# Shaping a minibinder against an SRPBCC family protein

The target, an SRPBCC family protein from Alkaliphilus: MKTWTEEIEINAPIETVWKVIDGSEENLKKLDPKIISSKVIEETEKRIGSRYLQEYKEGRKVMEYVVEVKDYVEDNNKKMYKIGFELGDWFDITVKYDLKKIDEDKTHMVYTTTNRPMKFFANIMMRMMGNNSSVVKTHVEKIKKLSET

The starting design, a 93-residue minibinder: NVDGFDIELLDSEPVKKEEGGGDVLILRLKLRVKFNGEERPVTIDVYRDEDGNFYLKVESEDPDNPEPEKIYIEFVEEEDIEELEEFVEELAQ

The predicted pose of the binder on its target:
């Protein structure tokens, strides 16, 4: 299993940052123009266990996966939201956003992703791929930019 | 968001056993592996030793790195080789 973590300070209120990462189709598309749609399969009262069918464009291919909310915490000074999905039968992916209010106009975000290989050869492939964190850094910087504008 | 995962079979070559002693290369695979925004070629060589045990040599080349990454995986179970063979058959279709 591999884990990537990035931390960033955002010059925006915690509620503004939370809205940018709220997982709605509209806001997902602002973060990633490859996203085509996000449709509700099931929503729960506590958010945990909610599931969404997402589509994204990879070149000329349209890929699908089911996103499930694994954990969710929301209060005035701290917000956290963790999702998980599987890429085929090969990789189990989690994504977690941790927000902490610094003051009325500043938020601290910790963004954590994990990749757990589910097959012998998935583990081999993951070991051969590099540990490049530029994708994660670009993602958190885009959240900052959208939140501050 | 994760950039997804894709594997494409570029070439496969079952290698015929040569007469004589030593380890036998039984399969060479060339794959294009795309994962999390990175894409590179991967070569998997499947060997069988004189005792019938399987092992793998896995290489990945990065054009920005003059030294290829190499992984040697010993004590590979026959079930793992069958998993790889099924995967290759799916890609070839």

The site is largely hydrophobic. A helical stretch of the target presents Phe120, Phe121, Ile124, Met125, Met128 and Met129, while its strands contribute Phe85, Leu87, Trp90, Phe91 and Ile93. Polar target residues include Asp32, Glu58, Lys61, Asn132 and His139.

All structures and binding outcomes here come from computation, and none has been measured. Each round alters the binder and compares the variant with the working design, the best so far.

## The binder's N-terminal loop and sheet

Round 1 puts glutamine in place of Val2, which rests against the target's Phe85 and Ile93. The variant's predicted interaction keeps about the strength of the working design, which stays unchanged. Gln2 meets the same partners, probably through the nonpolar stem of its side chain.

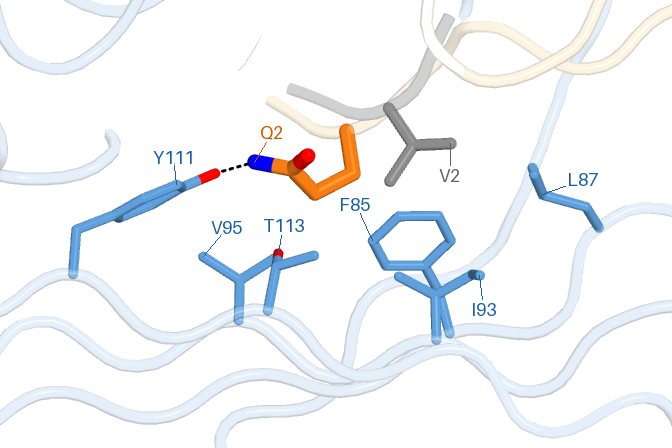
Glutamine replaces Val2 near the target's Phe85 and Ile93, with the old side chain gray, the new one orange and target residues blue. Only one of the repeated predictions is pictured each time, with dashes for its possible hydrogen bonds; a bond that most other predictions lack is treated as absent in the text.

Round 2 puts isoleucine in place of Phe5, which contacts the target's Leu87, Trp90 and Phe91, and asparagine in place of Glu69, which grazes the target's Met128. The modelled complex binds about as tightly as before, and neither substitution is kept. Ile5 reaches only Leu87, and Asn69 has no steady partner. New backbone hydrogen bonds elsewhere may offset the lost aromatic contacts.

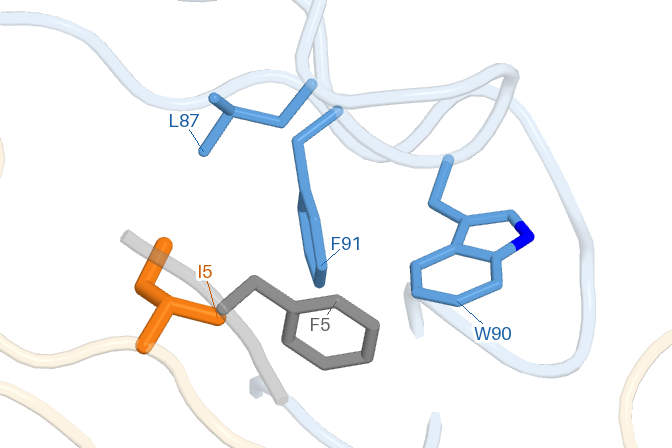
Isoleucine replaces Phe5 beside the target's Leu87, Trp90 and Phe91.

Round 3 puts glutamine in place of Glu38, a hydrogen-bond partner of the target's Asn132. The predicted interaction is roughly preserved, and Glu38 stays. The charge may be dispensable, although the variant's placement is too uncertain to show this.

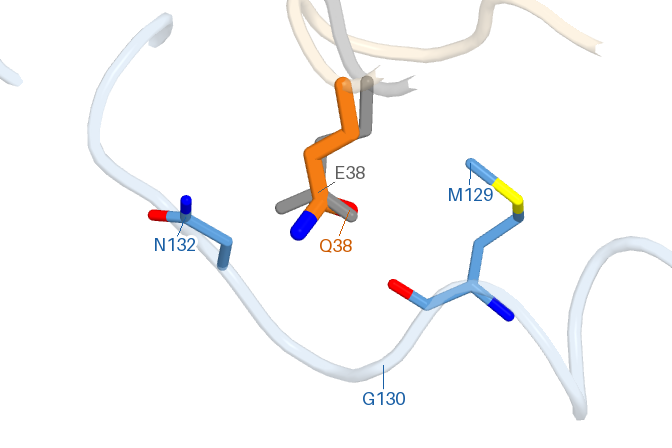
Glutamine replaces Glu38 near the target's Met129, Gly130 and Asn132.

## The target's helical patch and the binder's tip

Round 4 puts methionine in place of Glu69, at the fringe of the target's Met128, and phenylalanine in place of Asp80, which lies against the target's Phe120. With this pair, predicted affinity falls, so it is dropped. No reliable arrangement emerges to explain why, but added hydrophobicity near this patch is evidently not enough.

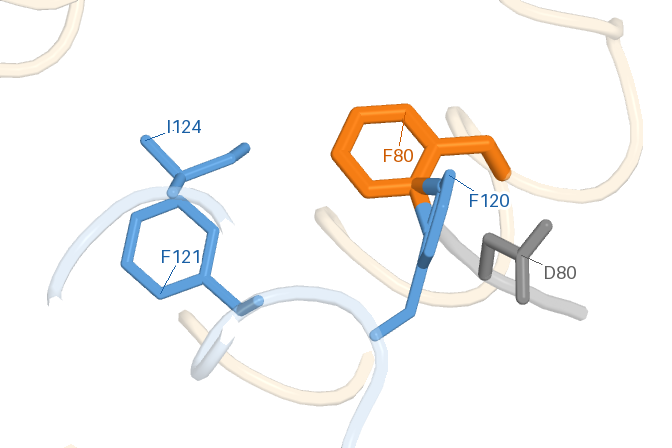
Phenylalanine replaces Asp80 near the target's Phe120, Phe121 and Ile124.

Round 5 puts glutamine in place of Phe35, aspartate in place of Glu38 and tryptophan in place of Leu56. On the target, Phe35 touches Phe91, Asn115 and Met129, Glu38 bonds to Asn132, and Leu56 meets Phe121. The computed interaction loses strength, and the variant is set aside. Its contacts are uncertain; either losing the ring at 35 or crowding position 56 could be costly.

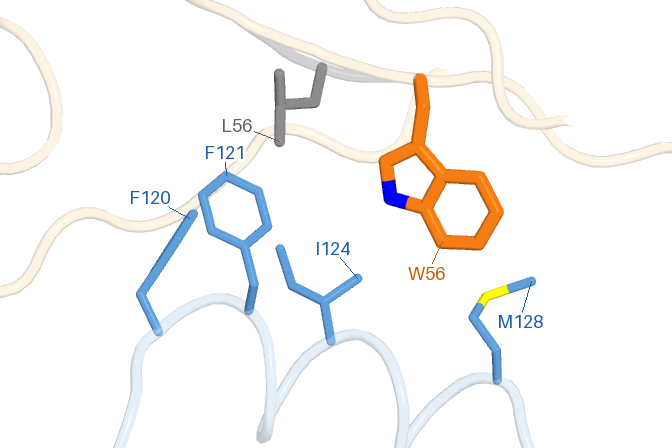
Tryptophan replaces Leu56, overlaid on the earlier pose near the target's Phe120, Phe121 and Ile124.

Round 6 puts histidine in place of Asn1, which only brushes the target's Asp32, Ile35, Tyr111 and His139. The complex is predicted to bind about as tightly as the working design, so Asn1 remains. His1 hydrogen-bonds to the target's His139, but the binder's Phe5 and Glu38 lose contacts, perhaps cancelling that gain.

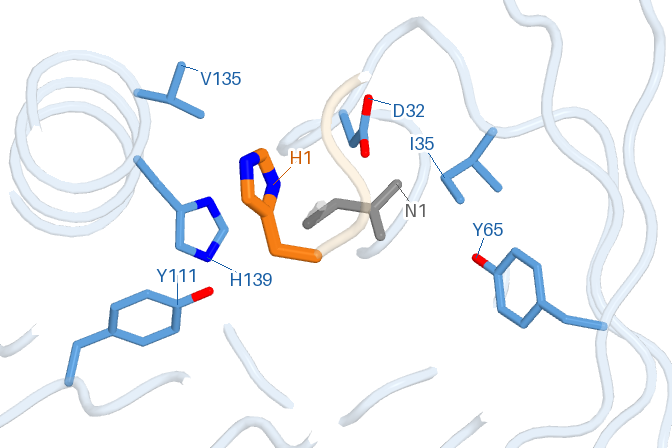
Histidine replaces Asn1 near the target's Asp32, Tyr111 and His139.

Round 7 puts lysine in place of Glu39, alanine in place of Leu56 and methionine in place of Glu83. The old residues respectively graze the target's Met129, contact its Phe121 and lie along its Lys119. The modelled interaction is weakened, and the starting design stands. The geometry is unresolved, though alanine could leave a gap beside Phe121, and methionine cannot complement a lysine's charge.

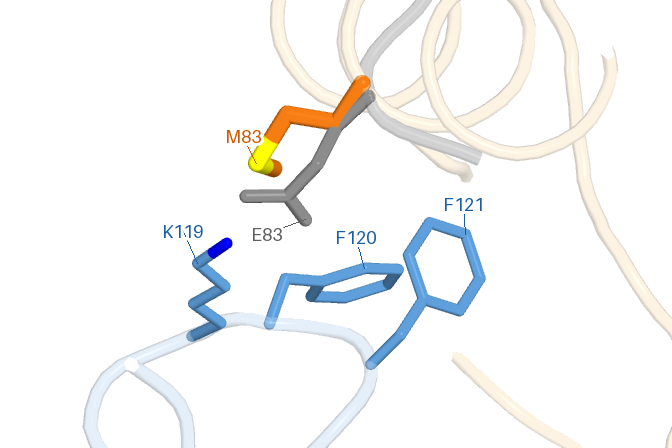
Methionine replaces Glu83, overlaid on the earlier pose near the target's Lys119, Phe120 and Phe121.

## The binder's loop and first two strands

Round 8 puts phenylalanine in place of both Asp3, which forms a salt bridge with the target's Lys34, and Leu31, which has no steady target contact. Predicted affinity rises, and this variant becomes the working design. Phe3 settles against the target's Trp4, Ile93 and Thr113, while Phe31 reaches its Met125. Burying nonpolar surface plausibly outweighs the lost salt bridge, but the two rings' contributions cannot be separated.

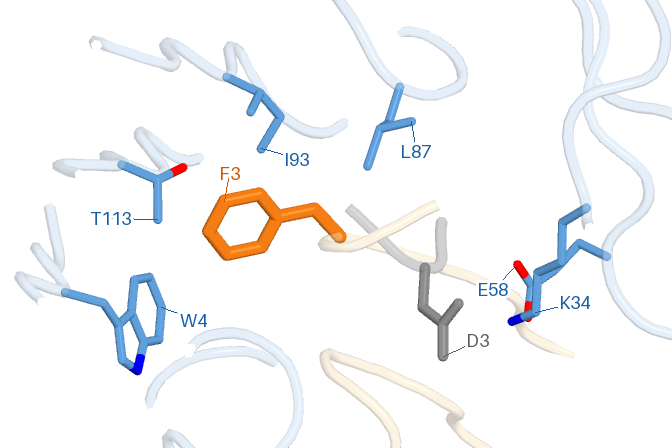
Phenylalanine replaces Asp3 among the target's Trp4, Lys34, Ile93 and Thr113.

Round 9 puts serine in place of Asn1, whose backbone now bonds to the target's Asp32 and which also touches its Tyr56. It also puts leucine in place of Phe5, still against the target's Leu87, Trp90 and Phe91. The predicted interaction loses strength, and both substitutions are discarded. No dependable structure explains this, and since isoleucine was tolerated in round 2, ring loss alone is an incomplete explanation.

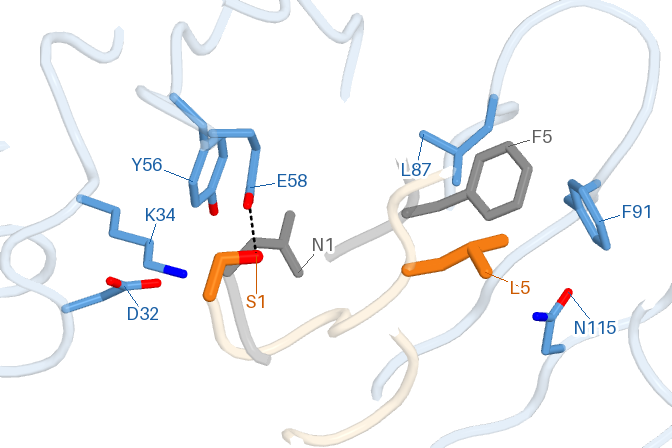
Serine replaces Asn1 and leucine replaces Phe5, near the target's Asp32, Tyr56, Leu87 and Phe91.

Round 10 puts methionine in place of Phe5, glycine in place of Ile7 and tryptophan in place of Glu38. On the target, Phe5 occupies the Trp90 cluster, Ile7 touches Met125, and Glu38 contacts Met129 and Asn132 while bonding to the Gly130 backbone. The complex is expected to bind less tightly, so nothing is carried forward. The new contacts are unclear, but glycine removes a side chain and may loosen the binder's strand.

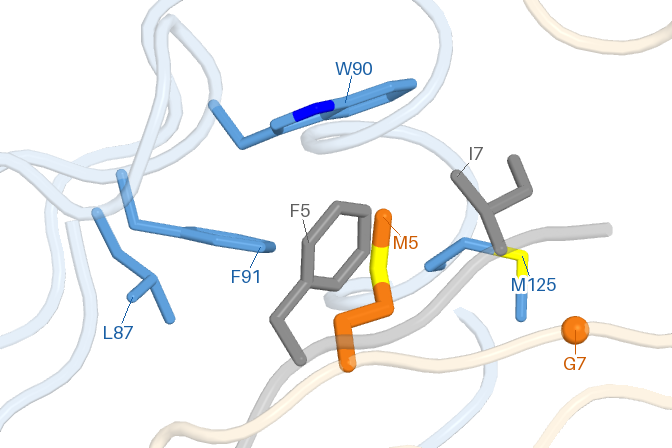
Methionine replaces Phe5 and glycine replaces Ile7, near the target's Trp90, Phe91 and Met125.

Round 11 puts tyrosine in place of Phe31, which sits against the target's Met125. The predicted interaction is weakened, and phenylalanine stays. The variant cannot be placed reliably, but its only addition is a hydroxyl, which may be too polar or bulky for these surroundings.

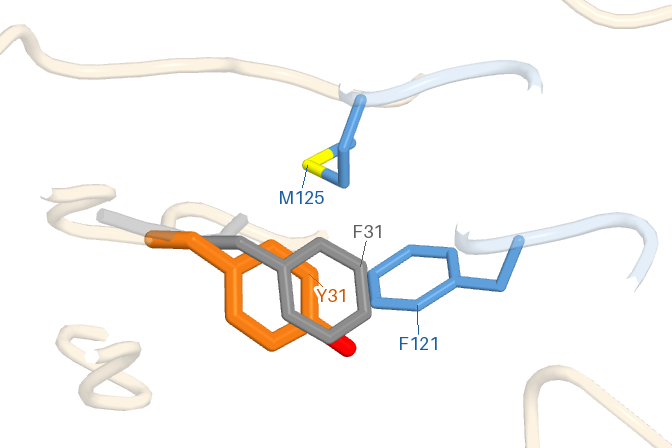
Tyrosine replaces Phe31 near the target's Phe121 and Met125.

Round 12 puts tryptophan in place of both Asn1 and Asp6, and tyrosine in place of Val33. On the target, Asn1 meets Asp32 and Tyr56, Asp6 forms a salt bridge with Lys61, and Val33 touches Met125 and Met129. Computed affinity falls, and the working design stands. With no trustworthy structure, crowding and the lost charge pair both remain possible causes.

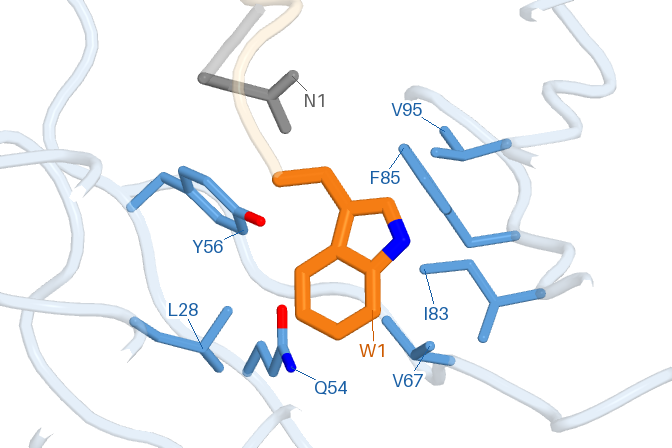
Tryptophan replaces Asn1, overlaid on the earlier pose near the target's Tyr56, Val67 and Phe85.

Round 13 puts isoleucine in place of Phe31, valine in place of Phe35 and aspartate in place of Glu59. On the target, Phe31 touches Met125, Phe35 meets Phe91, Asn115 and Met129, and Glu59 skims Met128. The predicted interaction loses a great deal of strength, and the variant is dropped. Its arrangement is uncertain, but shrinking two rings together could leave the interface's center underfilled.

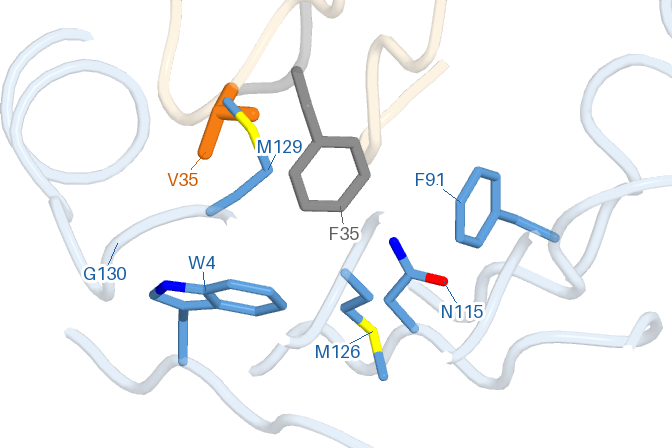
Valine replaces Phe35, overlaid on the earlier pose near the target's Phe91, Asn115 and Met129.

## The binder's helix and N-terminal loop

Round 14 puts glutamine in place of Val2, histidine in place of Asp80 and isoleucine in place of Phe87. The old residues touch the target's His139, Phe120 and Trp90, respectively. The complex is predicted to bind far more tightly, and all three substitutions enter the working design.

Gln2 hydrogen-bonds to the target's Tyr111 and His139, His80 keeps the Phe120 contact, and Ile87 bridges Trp90 and Phe121. The binder's Glu83 gains a bond to the target's Phe120 backbone, while its Phe31 loses touch with Met125. Glutamine made little difference in round 1, when position 2 faced other partners, so its value may depend on context. No single substitution can be credited.

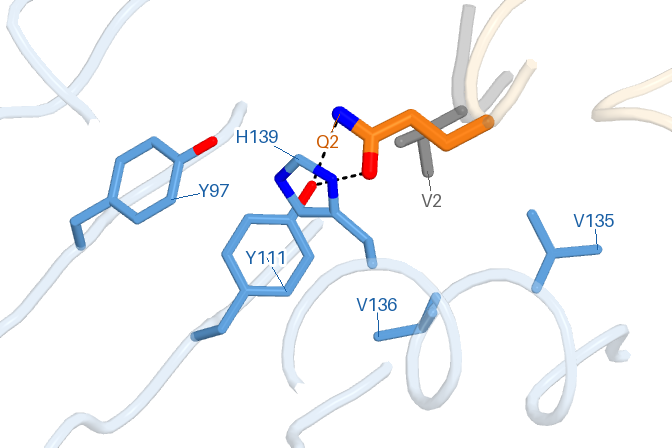
Glutamine replaces Val2 near the target's Tyr111, Val135 and His139.

Round 15 puts serine in place of Asn1, whose backbone bonds to the target's Asp32, and leucine in place of Ile87, which touches the target's Trp90 and Phe121. The modelled interaction is roughly preserved, and the working design is unchanged. Ser1 bonds to Asp32 and touches the target's Lys34, while Leu87 retains only Trp90. Serine's acceptance here points tentatively to Leu5 as the liability in round 9.

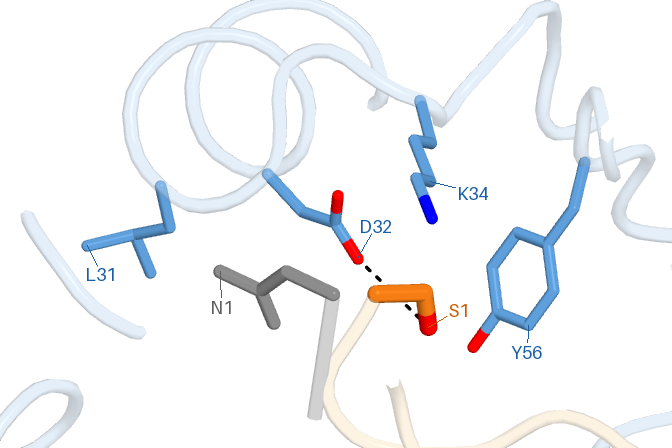
Serine replaces Asn1 near the target's Asp32, Lys34 and Tyr56.

Round 16 puts aspartate in place of Glu8, which has no steady target partner, and serine in place of Leu84, which leans on the target's Phe121. Predicted affinity falls sharply, and the pair is discarded. No reliable structure results, but serine is the likelier cause, since it could both uncover Phe121 and destabilize the binder's helix.

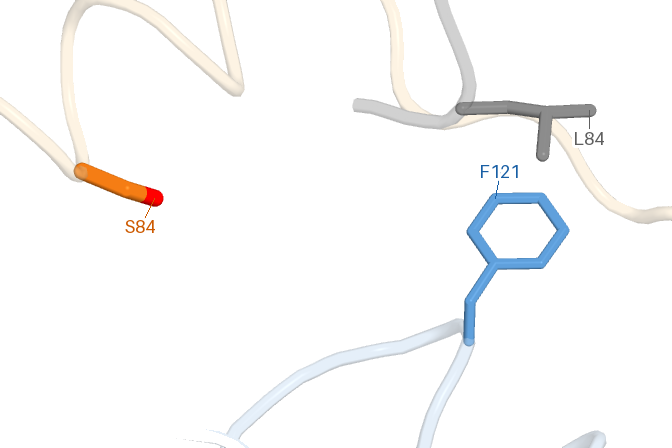
Serine replaces Leu84, overlaid on the earlier pose beside the target's Phe121.

Round 17 puts asparagine in place of Gln2, phenylalanine in place of Glu59 and arginine in place of Lys70. On the target, Gln2 bonds to Tyr111 and His139, Glu59 skims Met128, and Lys70 touches Met128 and bonds to the Arg127 backbone. The computed interaction loses strength, so none is kept. The binder docks differently: Asn2 bonds only to Tyr111, perhaps because it is shorter, and neither Phe59 nor Arg70 finds a steady partner.

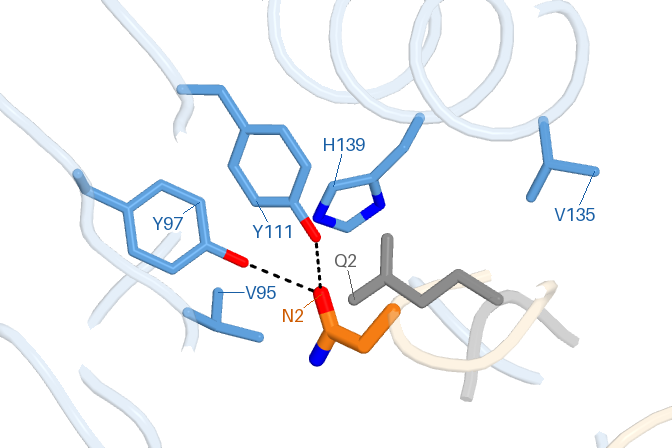
Asparagine replaces Gln2 near the target's Tyr111, Val135 and His139.

Round 18 puts serine in place of Gly4, which lies loosely near the target's Tyr56, Glu58 and Leu87. The complex is predicted to bind more tightly, and serine is kept. Ser4 rests against Tyr56, and the binder's Asn1 gains contact with the target's Phe85. A small side chain probably fills spare room and steadies the loop.

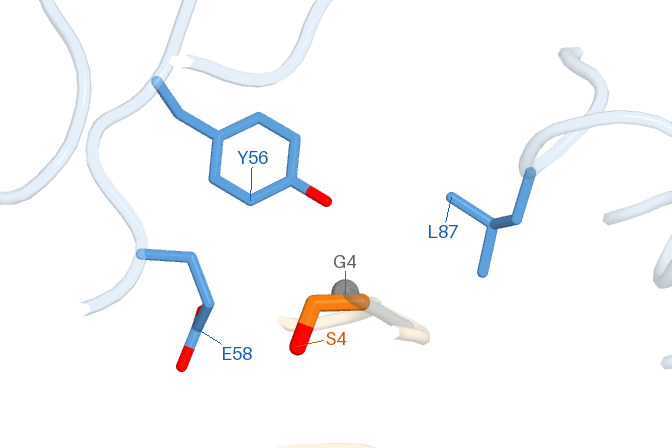
Serine replaces Gly4 near the target's Tyr56, Glu58 and Leu87.

## The interface as a whole

The best design overall carries Gln2, Phe3, Ser4, Phe31, His80 and Ile87. Its interface is modelled with confidence, and its predicted binding is far stronger than the starting design's.

Its sequence: NQFSFDIELLDSEPVKKEEGGGDVLILRLKFRVKFNGEERPVTIDVYRDEDGNFYLKVESEDPDNPEPEKIYIEFVEEEHIEELEEIVEELAQ

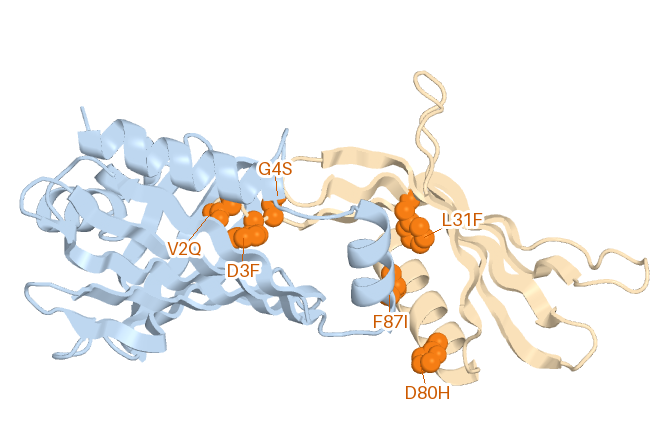
The final complex, with the target pale blue, the binder pale orange and the side chains that differ from the start as orange spheres.

The predictions favor an N-terminal loop that mixes polar and nonpolar contacts. Binder position 2 suits a glutamine reaching the target's Tyr111 and His139, position 3 an aromatic ring against its Phe85, Ile93 and Val95, and position 4 a serine beside its Tyr56.

In the center, they favor the binder's Phe5, Val33 and Phe35 covering the target's Trp90, Phe91 and methionines. The binder's Leu56, Leu84 and Ile87 supply medium-sized aliphatic chains around the target's Phe121, with His80 against Phe120. At the rim, the binder's Asp6 and Glu74 pair with the target's Lys61 and Arg127.

The clearest thing to avoid is tyrosine at binder position 31, even though Phe31 ends without a steady target contact. Shrinking Phe35 or Leu84, resizing Leu56 and crowding in several large rings also look unfavorable, although that evidence comes only from combined substitutions.